# Substitutions in a nanobody designed against the mRNA interferase HigB

The target is the mRNA interferase HigB from Planctomycetia: MRIISKKRLQQFWESRKVDSEIAERDFSAWYKLAINTDWANFGALKQTFGTADQVGNCVVFDVGNNRFRLIGRVNYVQGIVYVLKAMDHREYDKKVWIANCGCNSPPPKPPSKLKKERPKDTPPARGQKKGK

The starting nanobody, numbered sequentially along its chain: QVQLQESGGGLVQAGGSLRLSCAASGSVSSITAMGWYRQAPGKLRELVAAIYSNGNINYADSVKGRFTISRDNAKNTVYLQMNSLKAEDTAVYYCNARSFNDDGLIDYWGQGTQVTVSS

In silico complex, binder last:
Amino acid sequence: MRIISKKRLQQFWESRKVDSEIAERDFSAWYKLAINTDWANFGALKQTFGTADQVGNCVVFDVGNNRFRLIGRVNYVQGIVYVLKAMDHREYDKKVWIANCGCNSPPPKPPSKLKKERPKDTPPARGQKKGK
Amino acid sequence: QVQLQESGGGLVQAGGSLRLSCAASGSVSSITAMGWYRQAPGKLRELVAAIYSNGNINYADSVKGRFTISRDNAKNTVYLQMNSLKAEDTAVYYCNARSFNDDGLIDYWGQGTQVTVSS
Repeated sequence: MRIISKKRLQQFWESRKVDSEIAERDFSAWYKLAINTDWANFGALKQTFGTADQVGNCVVFDVGNNRFRLIGRVNYVQGIVYVLKAMDHREYDKKVWIANCGCNSPPPKPPSKLKKERPKDTPPARGQKKGK
Repeated sequence: QVQLQESGGGLVQAGGSLRLSCAASGSVSSITAMGWYRQAPGKLRELVAAIYSNGNINYADSVKGRFTISRDNAKNTVYLQMNSLKAEDTAVYYCNARSFNDDGLIDYWGQGTQVTVSS
């Protein structure tokens, strides 16, 4: 995947006062995996990042054993990951990023153009997996 | 490619001071962080101090208040001022530089300089 942009990752870890080296190692490891992998869909992405979650049109990555979260938007056709925001898990739990990153819009739905009047059993806003 | 040259190690009495220097040469415009790691016999290598291109600094808890890292950007050189040295500071000290580019994070290492703190 192409990452747009790696500069946002660098700006995040350089802004950290206590854990900057940890954040640098964790996000650069994430970056190296992402640039060396090509994902056709979210299922393929989860084979690389098993704890990743879809929240509306955003993908949430767990970075550094639950230390950090990366909010991205993935264009699978063009092979691009857009880096929207990086944060610690405490800031992530506040959920302010959902609105600020524009994650409220659902991903396009290719099946059934007819109707889906109410959600079945997949709440859209429950994208986090705490505890890891 | 980046080459690192360390200097300033040696033998010092407990409570004494040393200043380490590390000069970077080669493709230095790509360097995003420089710092110092140390390794004592039978132990894993650990971070001592790092300085980032934006000027932010990170210290290991064991050296806070005793060690000071600084950088001369014009010379691509970092310094580690080590004060109030203890026997537990005895180790080989390695200069480290990191570059972050479209191929990821790359580490560069010096050959190391011995610091020995005697009682």

All structures and outcomes here come from computation rather than measurement, and real binding may differ.

## Step 1: D103E

The nanobody's D103, in CDR3, makes only glancing contact with I35 of the target. Glutamate keeps the negative charge and adds one methylene group.

Predicted affinity increases, and D103E becomes the current lead. E103 forms a backbone hydrogen bond with the target's K32, while the nanobody's F100 loses contact with S28. Since the new bond involves backbone, the gain may come from a small adjustment of the loop rather than from charge pairing.

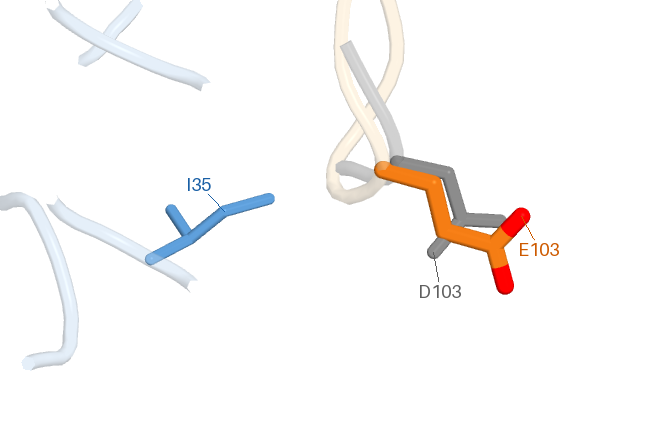
D103E near the target's I35, with the old side chain in gray, the new one in orange and target residues in blue. Each close-up shows one of several predicted models, with close polar atoms joined by dashes; the text goes by what most predictions agree on, which may be fewer bonds.

## Step 2: N101W

N101, also in CDR3, lies at the fringe of the target's K6 and Y31. The substitution replaces its small amide with a large indole ring.

The calculation strongly disfavors it, and the lead keeps N101. The variant cannot be placed reliably on the target, so there are no new contacts to interpret. Tryptophan may crowd the site or reshape the loop that positions its neighbor F100.

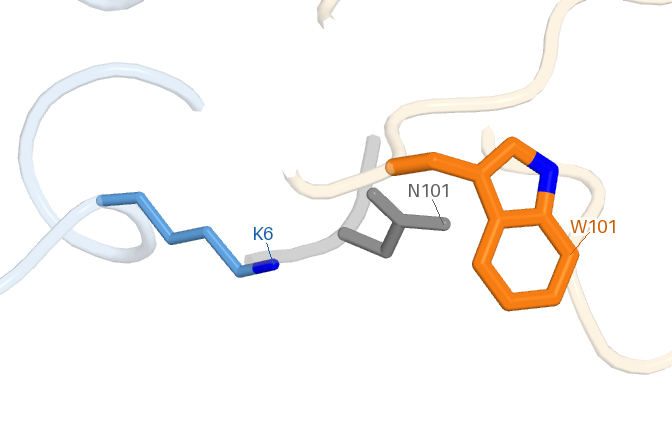
N101W beside K6 of the target.

## Step 3: F100I

In the current lead, the ring of CDR3 residue F100 rests against the target's K6, Q10, W13 and Y31. Isoleucine is also hydrophobic, but shorter and branched near the backbone.

Predicted binding is sharply reduced, so F100 stays. No dependable model of the complex emerges. A flat ring can lie against both aromatic neighbors and the aliphatic parts of lysine and glutamine, and isoleucine probably cannot cover the same surface.

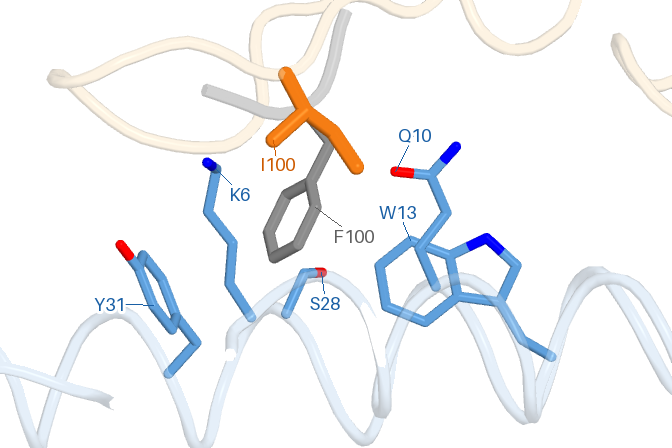
F100I, overlaid on the earlier design's pose, with the target's K6, Q10, W13, S28 and Y31.

## Step 4: Y52H

Y52, in CDR2, nestles among the target's W13, E14, S20 and E24 and donates a hydrogen bond to E24. Histidine offers a smaller, more polar aromatic ring.

This substitution is computed to be highly unfavorable and is dropped. The nanobody's position on the target becomes uncertain. Histidine can form hydrogen bonds, but it is likely too short to reach E24 while filling the space that tyrosine occupies.

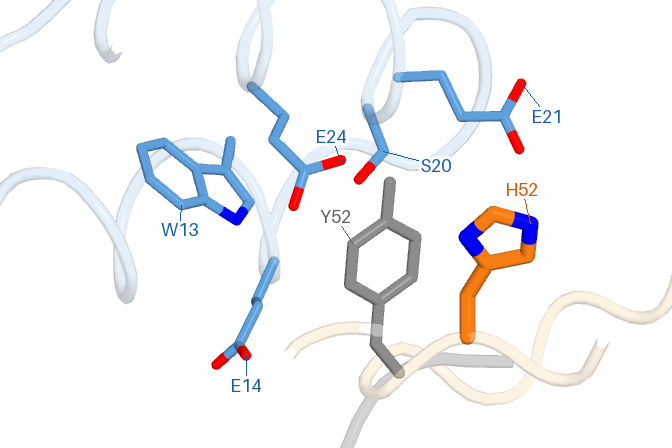
Y52H among target residues W13, E14, S20, E21 and E24.

## Step 5: G104A

G104 of CDR3 only brushes the target's Y31 and I35. Alanine adds a single methyl group.

Predicted affinity decreases steeply, and the glycine is retained. The variant has no trustworthy binding orientation, and the faint original contacts do not explain so large an effect. The loop may need backbone angles that glycine adopts most easily, or it may have no room for a side chain here.

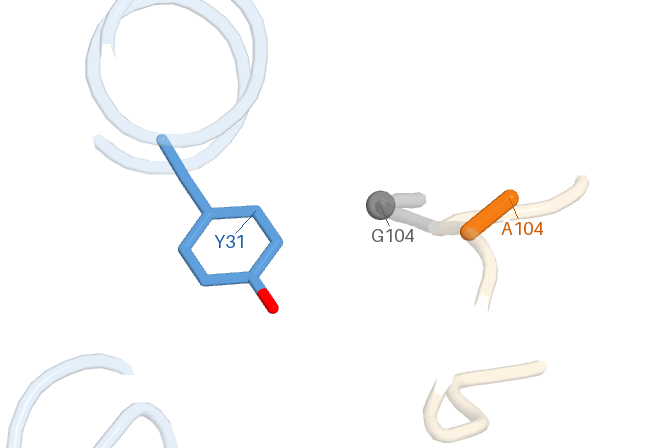
G104A, overlaid on the earlier design's pose, near the target's Y31.

## Step 6: Y52I

This substitution puts a branched aliphatic side chain in place of the CDR2 tyrosine that contacts the target's W13, E14 and S20 and hydrogen bonds to E24.

The result is a large reduction in predicted binding, leaving the lead as it is. Again the complex cannot be modelled with confidence. Histidine offers polarity and isoleucine offers hydrophobicity, yet neither replaces tyrosine, which suggests that the site needs a broad ring and a far-reaching hydroxyl together.

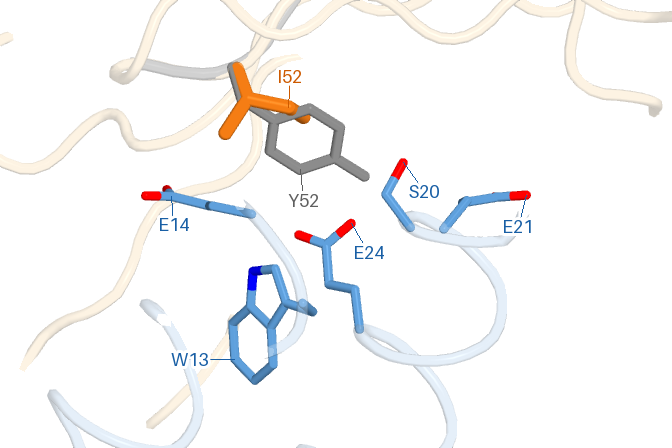
Y52I with the target's W13, E14, S20, E21 and E24.

## Step 7: D107E

D107, near the end of CDR3, forms a salt bridge with the target's R25. Glutamate carries the same charge on a longer arm.

The calculation favors the substitution, and the current lead now carries D103E + D107E. E107 keeps the salt bridge, while the nanobody's L105 loses contact with R25. In CDR2, Y52 gains a hydrogen bond to the backbone of the target's E21, N56 gains one to S20, and N58 trades its hydrogen bond with S20 for close packing. The extra length may let the salt bridge hold while CDR2 settles more comfortably on the target.

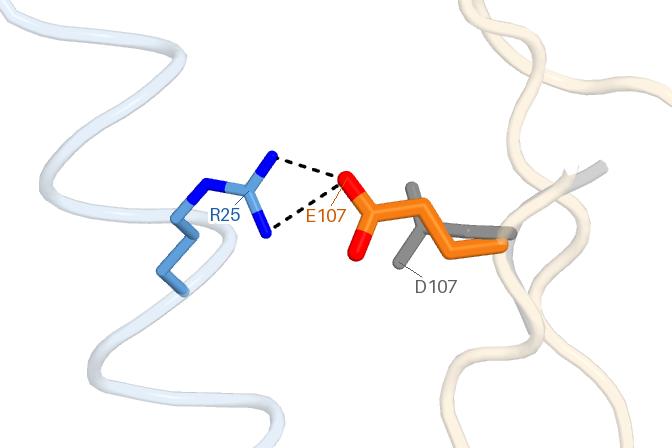
D107E next to R25 of the target.

## Step 8: A33R

A33, in CDR1, is just within reach of the target's E24. Arginine brings a long, positively charged side chain toward that acidic residue.

Predicted affinity falls markedly, so A33 remains. The prediction yields no credible arrangement of the two proteins. The target's E24 is already engaged by the nanobody's Y52 and R98, and another arginine may crowd them or repel R98. A nearby opposite charge is of little use without space to approach it.

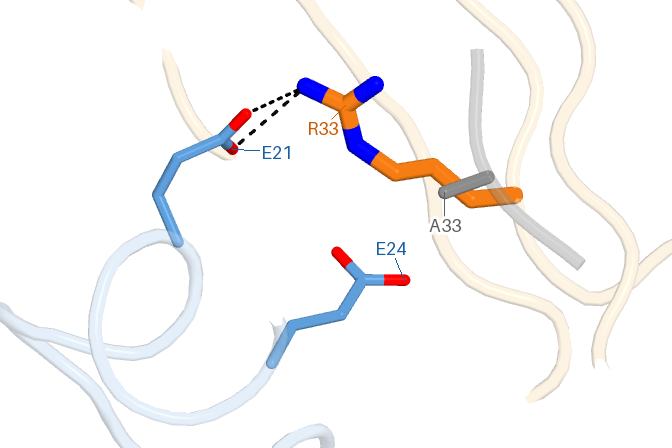
A33R near the target's E21 and E24.

## Step 9: L105A

The CDR3 residue L105 lies against E24 and S28 on a helical stretch of the target. Alanine trims it to a methyl group.

The substitution is strongly disfavored by the calculation and is not carried forward. How this variant would sit on the target is unresolved. Leucine probably covers the nonpolar parts of these polar residues and may also brace CDR3, and alanine is too small for either role.

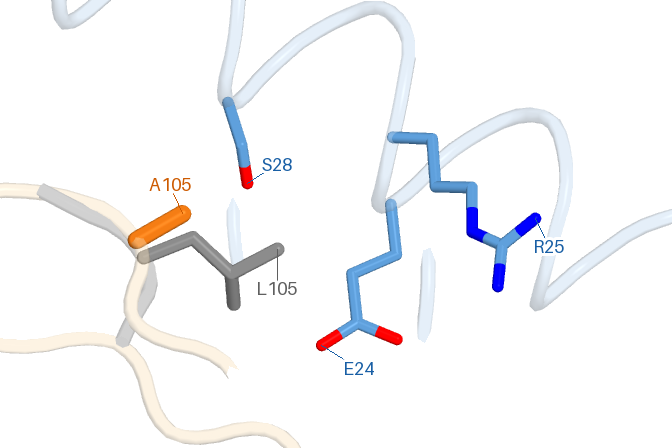
L105A with target residues E24, R25 and S28.

## Step 10: N54T

N54, in CDR2, leans against the target's E14 and hydrogen bonds to its backbone. Threonine is similar in size and also polar, but branches closer to the main chain.

Predicted binding is reduced, though less severely than in the preceding step, and the lead keeps N54. T54 preserves both interactions with E14, and the nanobody's F100 gains contact with Q10. However, the neighboring S53 loses its hydrogen bond to E14, and framework residue Y37 no longer packs against E21. The branched side chain may shift CDR2 enough to cost these contacts while keeping its own.

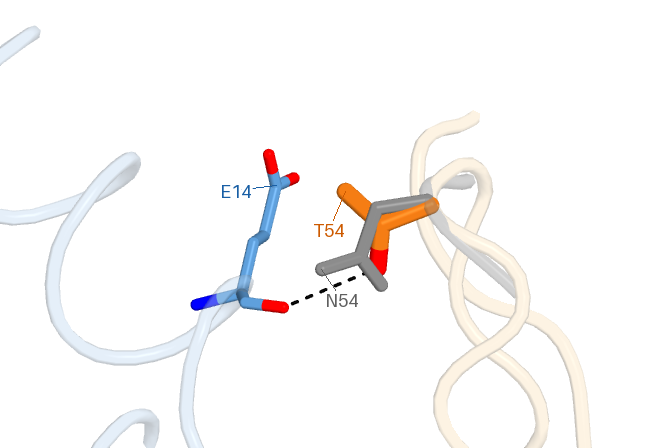
N54T beside the target's E14, with the old binder overlaid on the new pose.

## Step 11: N58S

N58 of CDR2 sits against the target's S20 and hydrogen bonds to the backbone of E21. Serine is a shorter polar residue.

Predicted binding is essentially unchanged, and the current lead stands. S58 gives up both interactions and only grazes the target's V18. The asparagine's contacts therefore seem to contribute little, a reminder that a modelled hydrogen bond need not be an important one.

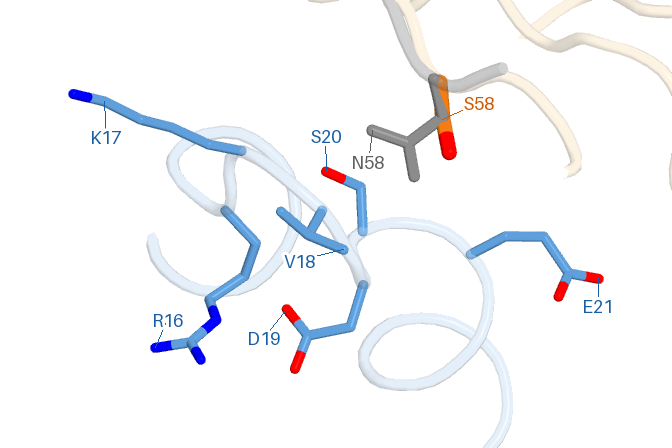
N58S alongside target residues R16 through E21.

## Step 12: E103R

E103, the CDR3 residue introduced in step 1, has a backbone hydrogen bond with the target's K32. Arginine reverses its charge.

The substitution is computed to be about neutral, so E103 is kept. R103 makes the same backbone hydrogen bond. This supports the idea that charge matters little here. Glutamate and arginine are both longer than aspartate, and either may suit the loop's conformation better.

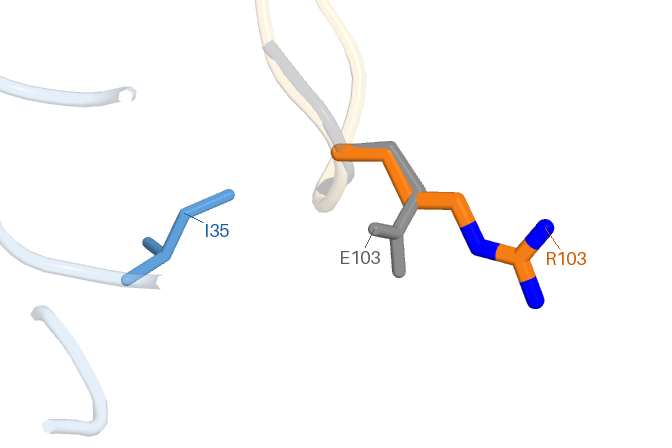
E103R near I35 of the target.

## Step 13: N58Y

Here a bulky aromatic ring replaces the CDR2 asparagine that contacts the target's S20 and the backbone of E21.

Predicted affinity decreases greatly, and N58 stays. Y58 only skims the target's K17, V18 and S20. Meanwhile, the nanobody's Y52 gains a hydrogen bond to S20 but loses its packing against W13 and E24 and its hydrogen bond to E24. Because serine is tolerated at position 58, the likely problem is that the added bulk pulls Y52 out of place.

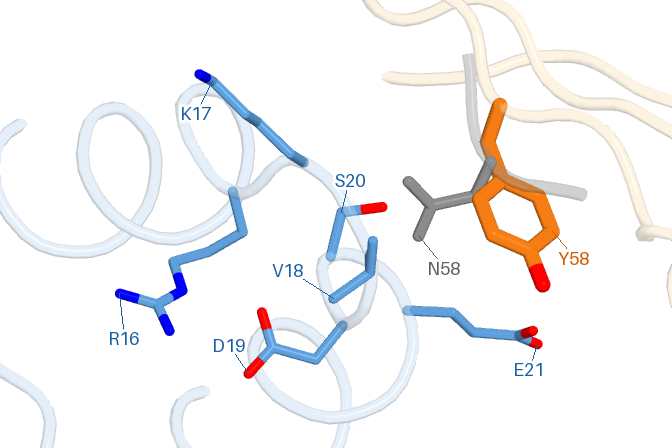
N58Y with the target's R16, K17, V18, D19, S20 and E21.

## Step 14: G104M

The CDR3 glycine that lightly touches the target's Y31 and I35 is replaced by methionine, a long, flexible, hydrophobic residue.

The calculation finds this very unfavorable, and the lead is unaltered. The bound position of the variant is too uncertain to read. Since both a small and a long side chain are disfavored, the loop probably depends on glycine's backbone freedom or its lack of a side chain.

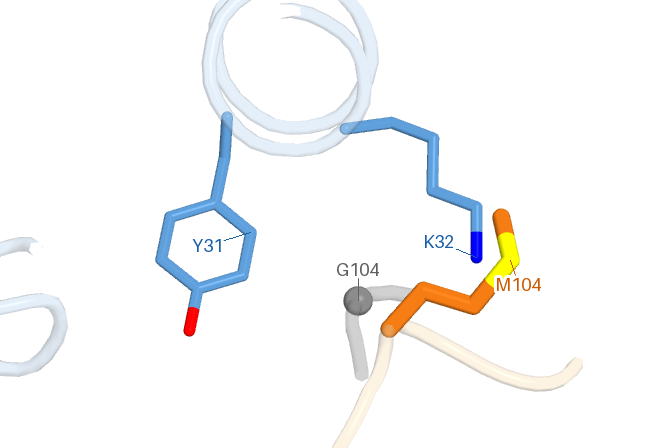
G104M, overlaid on the earlier design's pose, near the target's Y31 and K32.

## Step 15: Y52H

The histidine substitution is now made in the lead that includes D107E. In this design, Y52 contacts the target's W13, E14, S20 and E24, with hydrogen bonds to E24 and the backbone of E21.

Predicted binding is greatly reduced, and Y52 is retained. This time the complex can be interpreted: H52 makes only a hydrogen bond to S20. The nanobody's N56 also loses its hydrogen bonds to S20 and the backbone of R16, and N58 loses contact with S20. Tyrosine appears to anchor CDR2, so a smaller ring loosens its neighbors as well.

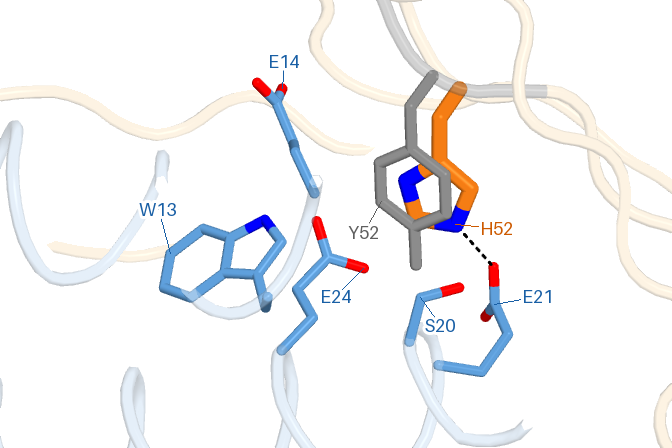
Y52H surrounded by the target's W13, E14, S20, E21 and E24.

## The resulting design and what HigB asks of a binder

The best design overall is D103E + D107E. Its predicted binding is much improved over the start, and its interface is modelled with confidence.

Its sequence is: QVQLQESGGGLVQAGGSLRLSCAASGSVSSITAMGWYRQAPGKLRELVAAIYSNGNINYADSVKGRFTISRDNAKNTVYLQMNSLKAEDTAVYYCNARSFNDEGLIEYWGQGTQVTVSS

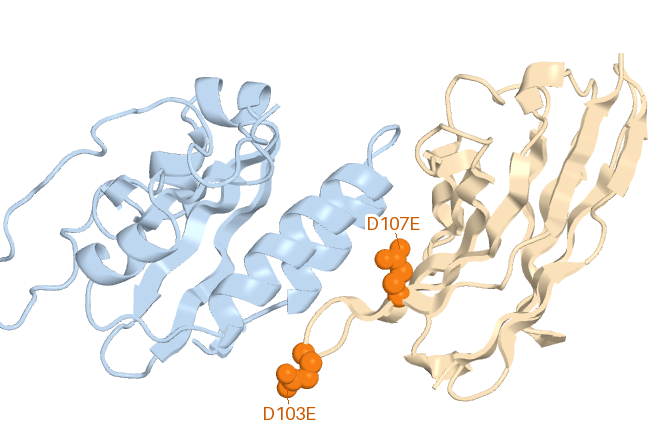
The whole final complex, with the target in pale blue, the nanobody in pale orange and the side chains that differ from the start as orange spheres.

The predictions favor two aromatic anchors on this largely helical face of HigB. The nanobody's Y52 combines a ring against the target's W13 with a hydrogen bond to E24, and F100 lies among K6, W13, S28 and Y31. L105 adds hydrophobic bulk against E24 and S28.

Around these anchors, the model pairs the nanobody's E107 with the target's R25, where glutamate is preferred to aspartate. It also pairs R98 with E24 and D102 with K6, while framework residue Y37 hydrogen bonds to E21 and R25, although these nanobody positions are not varied here. The small polar residues S53, N54 and N56 engage the target's E14, with asparagine favored over threonine at 54. Position 103 does about equally well with glutamate or arginine, and position 58 with asparagine or serine.

The predictions argue against shrinking Y52, F100 or L105, giving G104 a side chain, or placing large residues at the nanobody's positions 33, 58 and 101. They favor keeping the anchors and loop shapes intact while adjusting side-chain length around them.